# Reading a nanobody interface, substitution by substitution

The target is a pyridoxamine 5'-phosphate oxidase N-terminal domain-containing protein from Streptomyces.

Target sequence: MNEPGPAVLLRLAEEKNVWLCTVRPDGSAHVTPVWFVYQSSRWWIGSDHSSVKVRNIGKEPRVSLALEDGRFPVVAEGDALLVRDGFPHGVVTAFEQKYGWDVSAPTGPGSKRVLLEVHVRRWLLAGTAQ

The binder is a 118-residue nanobody (VHH) with the starting sequence: EVQLVESGGGLVQPGGSLRLSCAASGYDFSDLIMGWYRQAPGKGREFVAAISFSGITLYADSVKGRFTISRDNSKNTVYLQMNSLRAEDTAVYYCAAARLTTTTFQYWGQGTQVTVSS

Folding the sequences together gives this model.
Amino acid sequence: MNEPGPAVLLRLAEEKNVWLCTVRPDGSAHVTPVWFVYQSSRWWIGSDHSSVKVRNIGKEPRVSLALEDGRFPVVAEGDALLVRDGFPHGVVTAFEQKYGWDVSAPTGPGSKRVLLEVHVRRWLLAGTAQ
Amino acid sequence: EVQLVESGGGLVQPGGSLRLSCAASGYDFSDLIMGWYRQAPGKGREFVAAISFSGITLYADSVKGRFTISRDNSKNTVYLQMNSLRAEDTAVYYCAAARLTTTTFQYWGQGTQVTVSS
Repeated sequence: MNEPGPAVLLRLAEEKNVWLCTVRPDGSAHVTPVWFVYQSSRWWIGSDHSSVKVRNIGKEPRVSLALEDGRFPVVAEGDALLVRDGFPHGVVTAFEQKYGWDVSAPTGPGSKRVLLEVHVRRWLLAGTAQ
Repeated sequence: EVQLVESGGGLVQPGGSLRLSCAASGYDFSDLIMGWYRQAPGKGREFVAAISFSGITLYADSVKGRFTISRDNSKNTVYLQMNSLRAEDTAVYYCAAARLTTTTFQYWGQGTQVTVSS
């Protein structure tokens, strides 16, 4: 697995938001901004179990992730796995450190949390916006 | 143009300590990711440590627990505290800088020699 260089790793640690692209059951694109941590060569994203992105990934695990600044693109293409229990302690800690937020905490009655574990197949670090 | 000047290198015994400094000028230091690389004779340049403008750090596995990177934004300076030095740490150490929005380190100092020898 290719790991991005130190400058990109620090940028992933600093930047708060990533755009997540998933595929709906009808094949149309869904794009939404999410919080994330990058750790252990994985993107980790918290979500409610019933969200659109979780349903999309259940049918089609291929996803794309893009940081916000297109002048200096950081794009990852990969596959998302759904983690429904047993959240890695290091990931929960990393979300607390980065956002002051417990990624495992339900948001209300009937809410269940899921982690998206994204395995990167390809980094796209060129292709500056023009 | 960013200019980087390292200091603090020298000869030290195994188990000893050194503190490297790197003074930056020519651009807003708060917009820079700072780092240290090293190059031993006959080897390629290898990553040692990096620190973001907000103080988030990253270390090579070979130096974790022994080296500490820090920065003083009021002095436009990054430091590398090297403890428990070993012979394999012998190298020229280079200060490096990248703008926060880049994917590679763009600016480099001339290097300072660290020699660990009994």

The site is a helical stretch of the target (P6, A7, V8, L9, L10, R11, A13 and E14) and a nearby loop (F72, P73 and V74). Numbering is sequential along each chain and follows no antibody scheme. Every structure, gain, loss and tie described here is computed rather than measured. Each variant is built on the best design so far, called the reference, and compared with it.

## 1. Position 101

Problem: What happens when the binder's CDR3 takes T to G at position 101?

Solution: The variant ranks higher and becomes the reference. Glycine gives up threonine's packing on target F72 but keeps the backbone hydrogen bond to target R11, while binder L58 gains contact with target L10. Removing a side chain that branches close to the backbone may let the loop settle better.

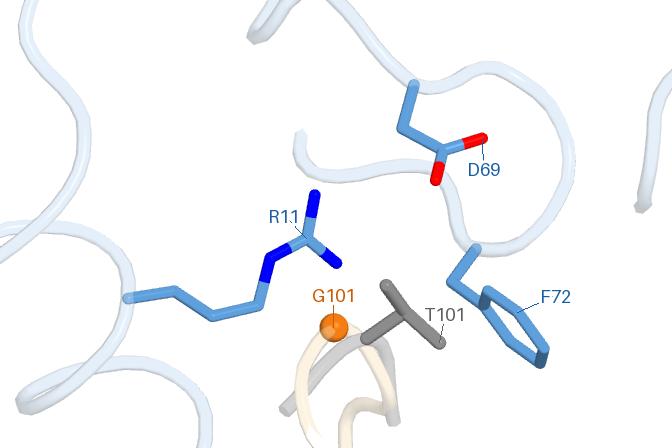
T to G at position 101 near target R11, D69 and F72, with the old side chain gray, the new one orange and target residues blue. These views use one predicted model apiece and draw its polar contacts as dashes; only those that persist from model to model count as bonds in the text.

## 2. Position 102

Problem: Next door, what does T to E at position 102 do?

Solution: Predicted binding is essentially unchanged, and the reference stays. Threonine rests against target F72, whereas glutamate only grazes target A7 and F72. That packing seems to contribute little.

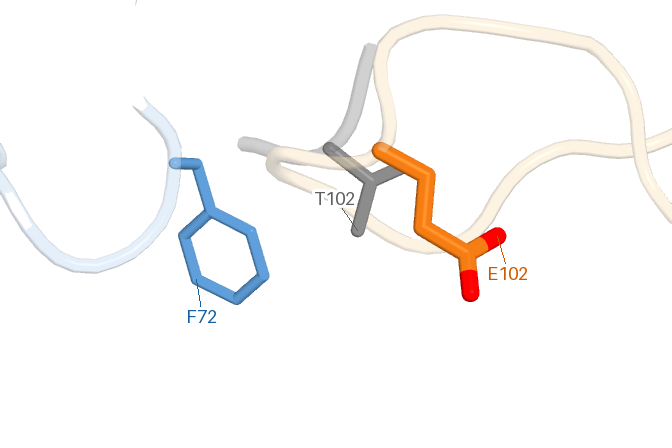
T to E at position 102, with target F72.

## 3. Position 101

Problem: How does a large ring fare in CDR3, with G to Y at position 101?

Solution: It comes out level in the prediction, so glycine stays. Tyrosine preserves the backbone bond to target R11 and adds packing on target E15 and D69, but binder L58 loses target L10. Smallness is evidently not required here.

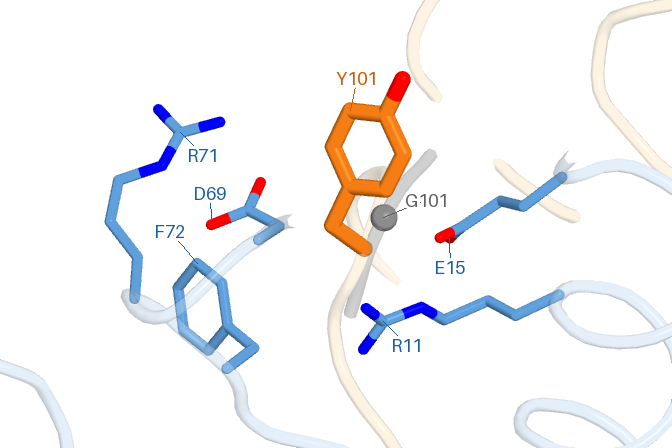
G to Y at position 101, with target R11, E15, D69 and F72.

## 4. Positions 51, 102 and 105

Problem: What follows from I to F at position 51 in CDR2, together with T to A at position 102 and F to Y at position 105 in CDR3?

Solution: The variant ranks far lower and is dropped. In the reference, I51 brushes target L10, T102 meets target F72, and F105 lightly touches target P6 and A7. The new complex cannot be placed reliably, and no single substitution can be blamed.

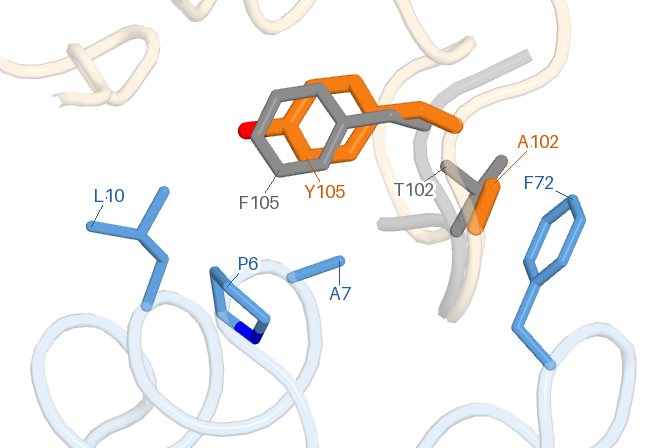
T to A at position 102 and F to Y at position 105, with target P6, A7, L10 and F72.

## 5. Positions 50, 58 and 102

Problem: What about A to F at position 50 and L to V at position 58 in CDR2, plus T to M at position 102?

Solution: Predicted binding is much weaker, and the reference holds. Beforehand, A50 grazes target L10, L58 covers target P6, L9 and L10, and T102 lies against target F72. No dependable arrangement emerges afterward. Crowding at 50 or lost reach at 58 could contribute, but the effects are entangled.

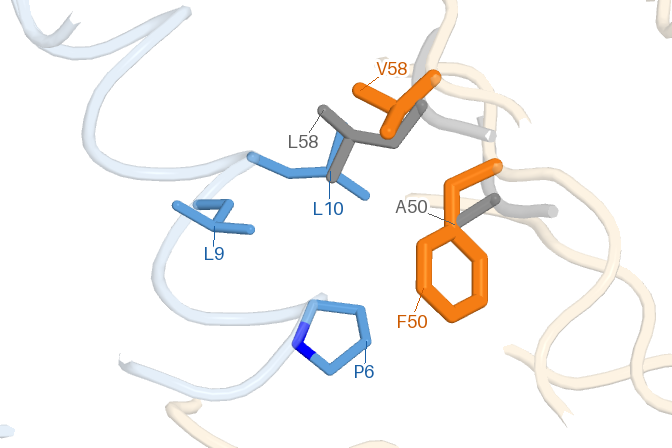
L to V at position 58 and A to F at position 50, with target P6, L9 and L10.

## 6. Position 50

Problem: What does A to L at position 50 do on its own?

Solution: This variant comes out far behind in the prediction and is discarded. Alanine just reaches target L10, and with leucine the binder's placement becomes uncertain. There may be room for little more than a methyl group.

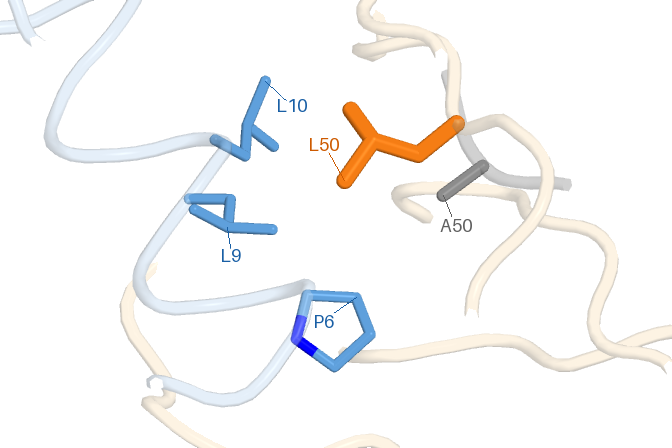
A to L at position 50, with target P6, L9 and L10.

## 7. Position 58

Problem: How does CDR2 respond to L to D at position 58?

Solution: Predicted affinity is much lower, so leucine stays. It nestles against target P6, L9 and L10, whereas aspartate yields no trustworthy complex. Burying a charge against these nonpolar residues would probably cost hydration with nothing in return.

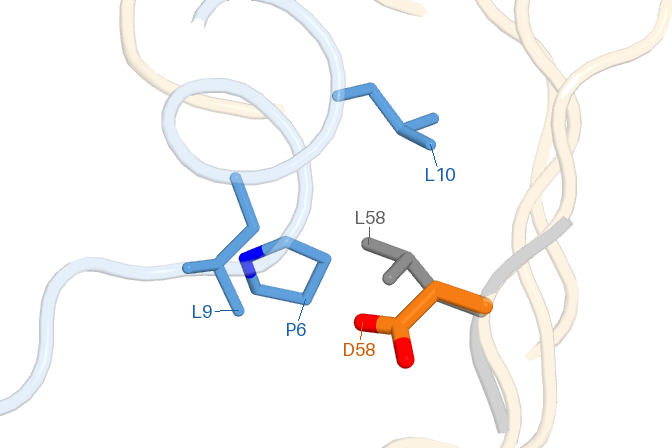
L to D at position 58, with target P6, L9 and L10.

## 8. Position 53

Problem: What is the effect of F to Q at position 53, also in CDR2?

Solution: Predicted binding is stronger, and this becomes the reference. Both side chains pack against target E14, so the contacts do not explain the gain. A polar amide may simply be a better neighbour for a carboxylate than a phenyl ring is.

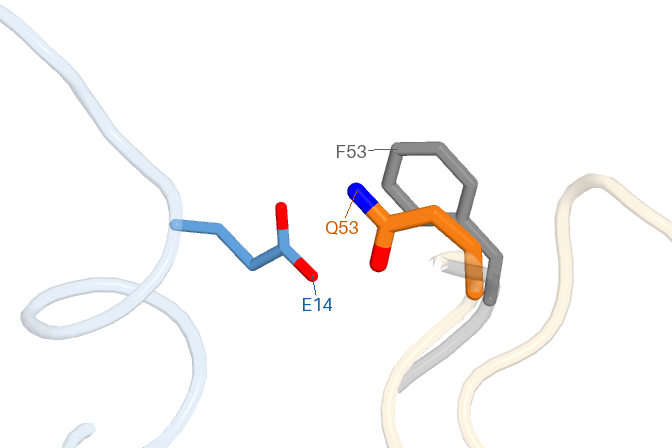
F to Q at position 53, with target E14.

## 9. Position 58

Problem: Does the branching change in L to I at position 58 matter?

Solution: The two rank about equally, and leucine is retained. Isoleucine covers the same target P6, L9 and L10. Together with the aspartate result, this suggests that nonpolar bulk matters more than exact shape.

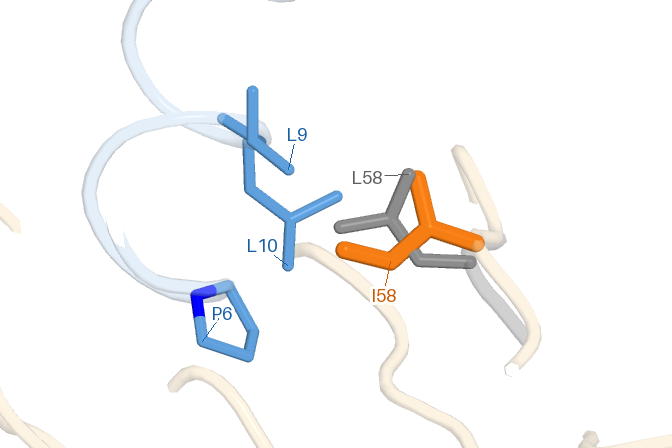
L to I at position 58, with target P6, L9 and L10.

## 10. Position 100

Problem: What does a positive charge in CDR3 do, through L to R at position 100?

Solution: Predicted affinity hardly moves, and the reference stands. Neither residue makes lasting contact with the target, which probably explains the indifference.

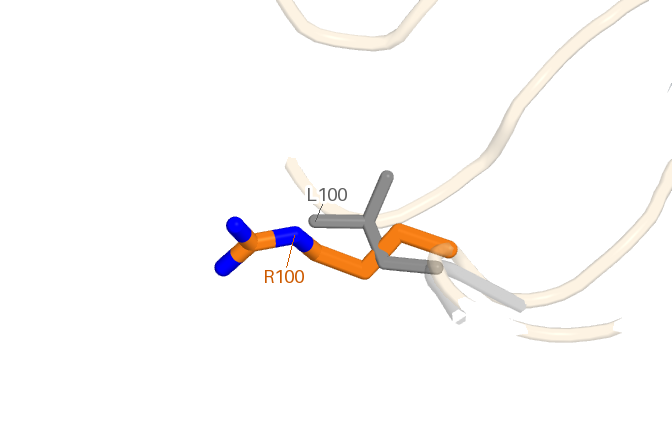
L to R at position 100, with no target residue close enough to draw.

## 11. Position 105

Problem: Further along CDR3, what comes of F to V at position 105?

Solution: The variant ranks far lower and is set aside. Phenylalanine packs against target A7, while valine keeps no stable contact. The shorter side chain apparently cannot span the gap, and the ring may also support the loop's shape.

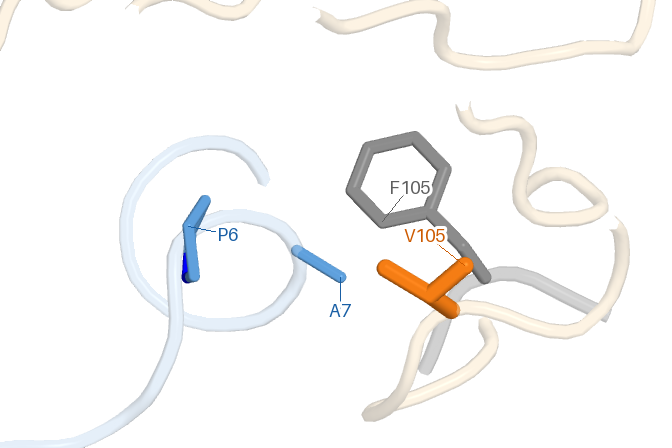
F to V at position 105, with target P6 and A7.

## 12. Positions 33, 52 and 100

Problem: What results from combining I to V at position 33 in CDR1, S to N at position 52 in CDR2, and L to R at position 100?

Solution: The combination comes out ahead in the prediction, and all three enter the reference. V33 only skims target L10, where isoleucine packs against it. N52 keeps serine's packing on target L10 and hydrogen bond to target E14, though not its packing on E14. R100 still has no steady partner. Since arginine alone is neutral, the gain probably involves 33 or 52, but the contacts do not reveal how.

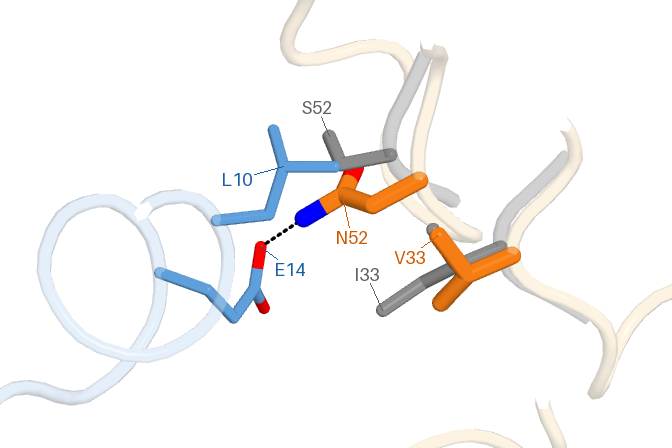
S to N at position 52 and I to V at position 33, with target L10 and E14.

## 13. Position 57

Problem: Back in CDR2, what does T to L at position 57 change?

Solution: Predicted binding is about the same, so threonine remains. Either residue makes only glancing contact with target L10, and the extra nonpolar surface seems to go unused.

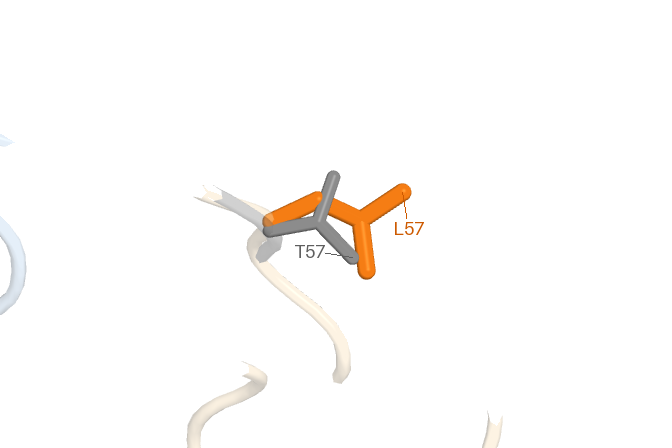
T to L at position 57, with no target residue close enough to draw.

## 14. Position 101

Problem: How does the loop take G to P at position 101?

Solution: Predicted affinity falls sharply, and glycine is kept. Proline packs on target D69 and F72 but loses the backbone bond to target R11. Binder N52 and I56 stop packing on target L10. Target E14 loses its hydrogen bond from binder S54, while gaining one from Q53 and a salt bridge with R100. Proline is rigid and lacks an amide hydrogen, so it may disrupt a backbone interaction that threonine, glycine and tyrosine all allow.

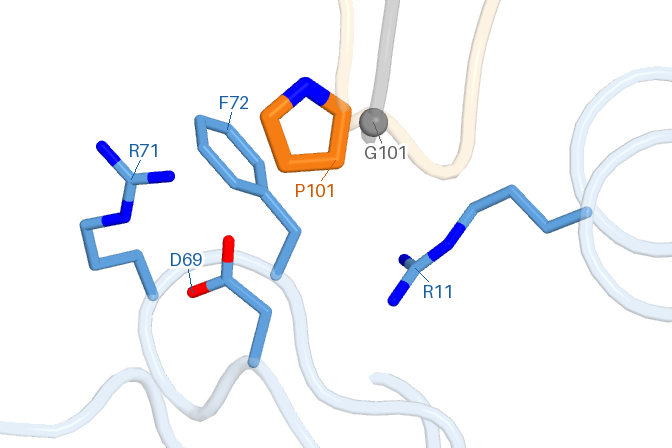
G to P at position 101, with target R11, D69 and F72.

## 15. Position 56

Problem: What happens in CDR2 with I to D at position 56?

Solution: The variant ranks lower and is not kept. Isoleucine spans target L10, A13 and E14, but aspartate retains only A13. Binder N52 shifts its hydrogen bond from target E14 to the backbone of target L10, and binder R100 forms a salt bridge with E14. Lost packing and repulsion from E14 plausibly outweigh the new bonds.

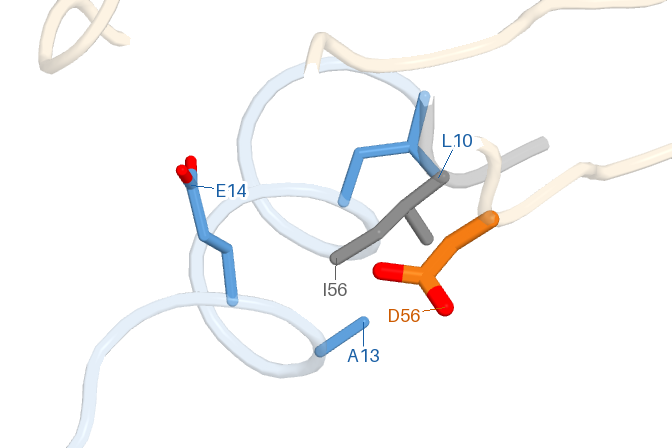
I to D at position 56, with target L10, A13 and E14.

## 16. Position 50

Problem: How does a polar side chain fare, with A to N at position 50?

Solution: Predicted binding is far weaker, so alanine stays. Its light touch on target L10 gives way to a complex too uncertain to interpret. Leucine and asparagine differ in polarity but are both larger than alanine, which points to size as the limit.

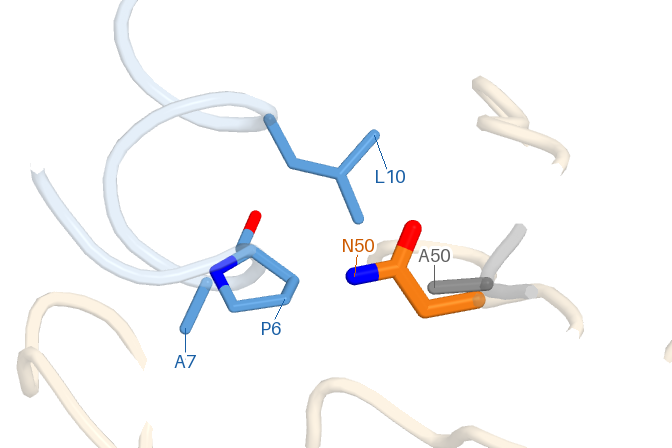
A to N at position 50, with target P6, A7 and L10.

## 17. Positions 54, 99 and 103

Problem: What comes of S to H at position 54 in CDR2, with R to V at position 99 and T to S at position 103 in CDR3?

Solution: The set comes out far behind in the prediction and is dropped. H54 keeps the hydrogen bond to target E14 and adds packing there, while V99 loses arginine's faint contact with target F72. T103 packs on target V8 and F72, but S103 only brushes target A7, V8, P73 and L125. Binder I56 also loses target A13. Looser packing may be responsible, though no substitution is isolated.

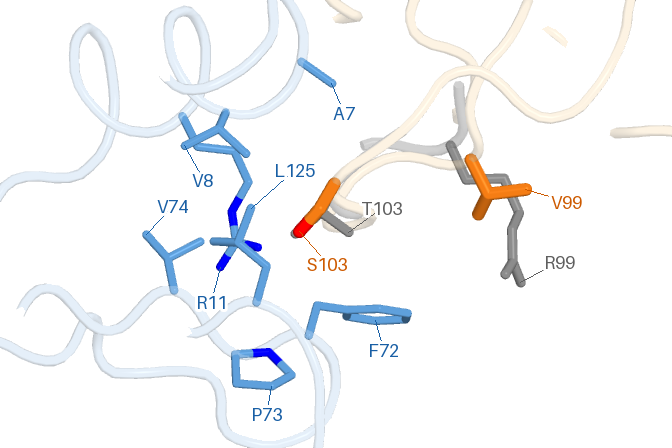
T to S at position 103 and R to V at position 99, with target A7, V8, F72, P73 and L125.

## 18. Positions 56, 102 and 105

Problem: What is the result of I to N at position 56, T to V at position 102 and F to I at position 105?

Solution: The variant ranks much lower, leaving the reference in place. The original residues pack, respectively, on the target's L10, A13 and E14, on its F72, and on its A7. Their replacements give no reliable complex. This agrees with the single substitutions at 56 and 105, without showing which matters here.

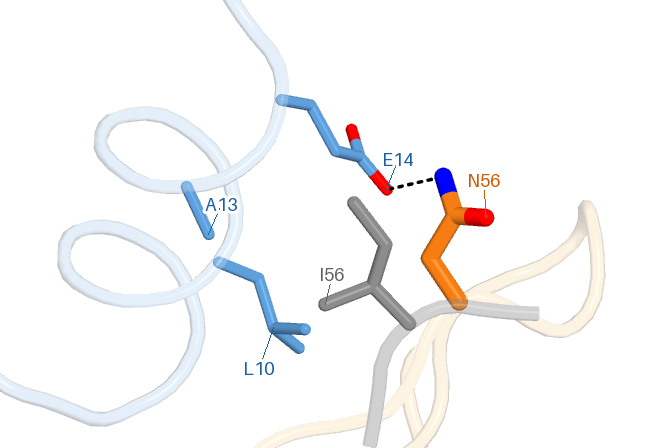
I to N at position 56, with target L10, A13 and E14.

## The resulting design

The best design overall is variant 12. It carries I to V at position 33, S to N at position 52, F to Q at position 53, L to R at position 100 and T to G at position 101. It ranks far higher than the start, and its interface is predicted with confidence.

Final sequence: EVQLVESGGGLVQPGGSLRLSCAASGYDFSDLVMGWYRQAPGKGREFVAAINQSGITLYADSVKGRFTISRDNSKNTVYLQMNSLRAEDTAVYYCAAARRGTTTFQYWGQGTQVTVSS

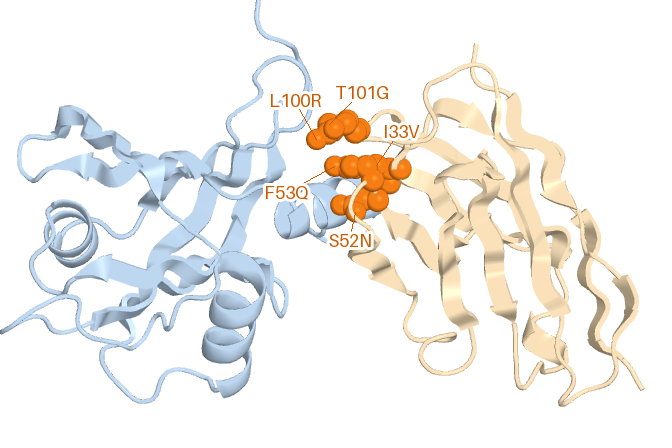
The whole final complex, with the target pale blue, the binder pale orange and side chains that differ from the start as orange spheres.

## What this target wants

The predictions favor nonpolar cover along the target helix. Binder F47 meets target P6, leucine or isoleucine at 58 covers target P6, L9 and L10, I56 spans target L10, A13 and E14, and F105 reaches target A7.

Around target E14 they favor neutral polar residues, with binder N52 and S54 supplying hydrogen bonds and glutamine preferred to phenylalanine at 53. Position 101 needs a backbone able to bond to target R11, and glycine and tyrosine serve about equally. Binder T103 packs on target V8 and F72, although its contribution is never isolated. Positions 57, 100 and 102 tolerate the single substitutions tried.

The predictions argue against enlarging binder A50, placing aspartate at 56 or 58, shrinking F105 to valine, or putting proline at 101.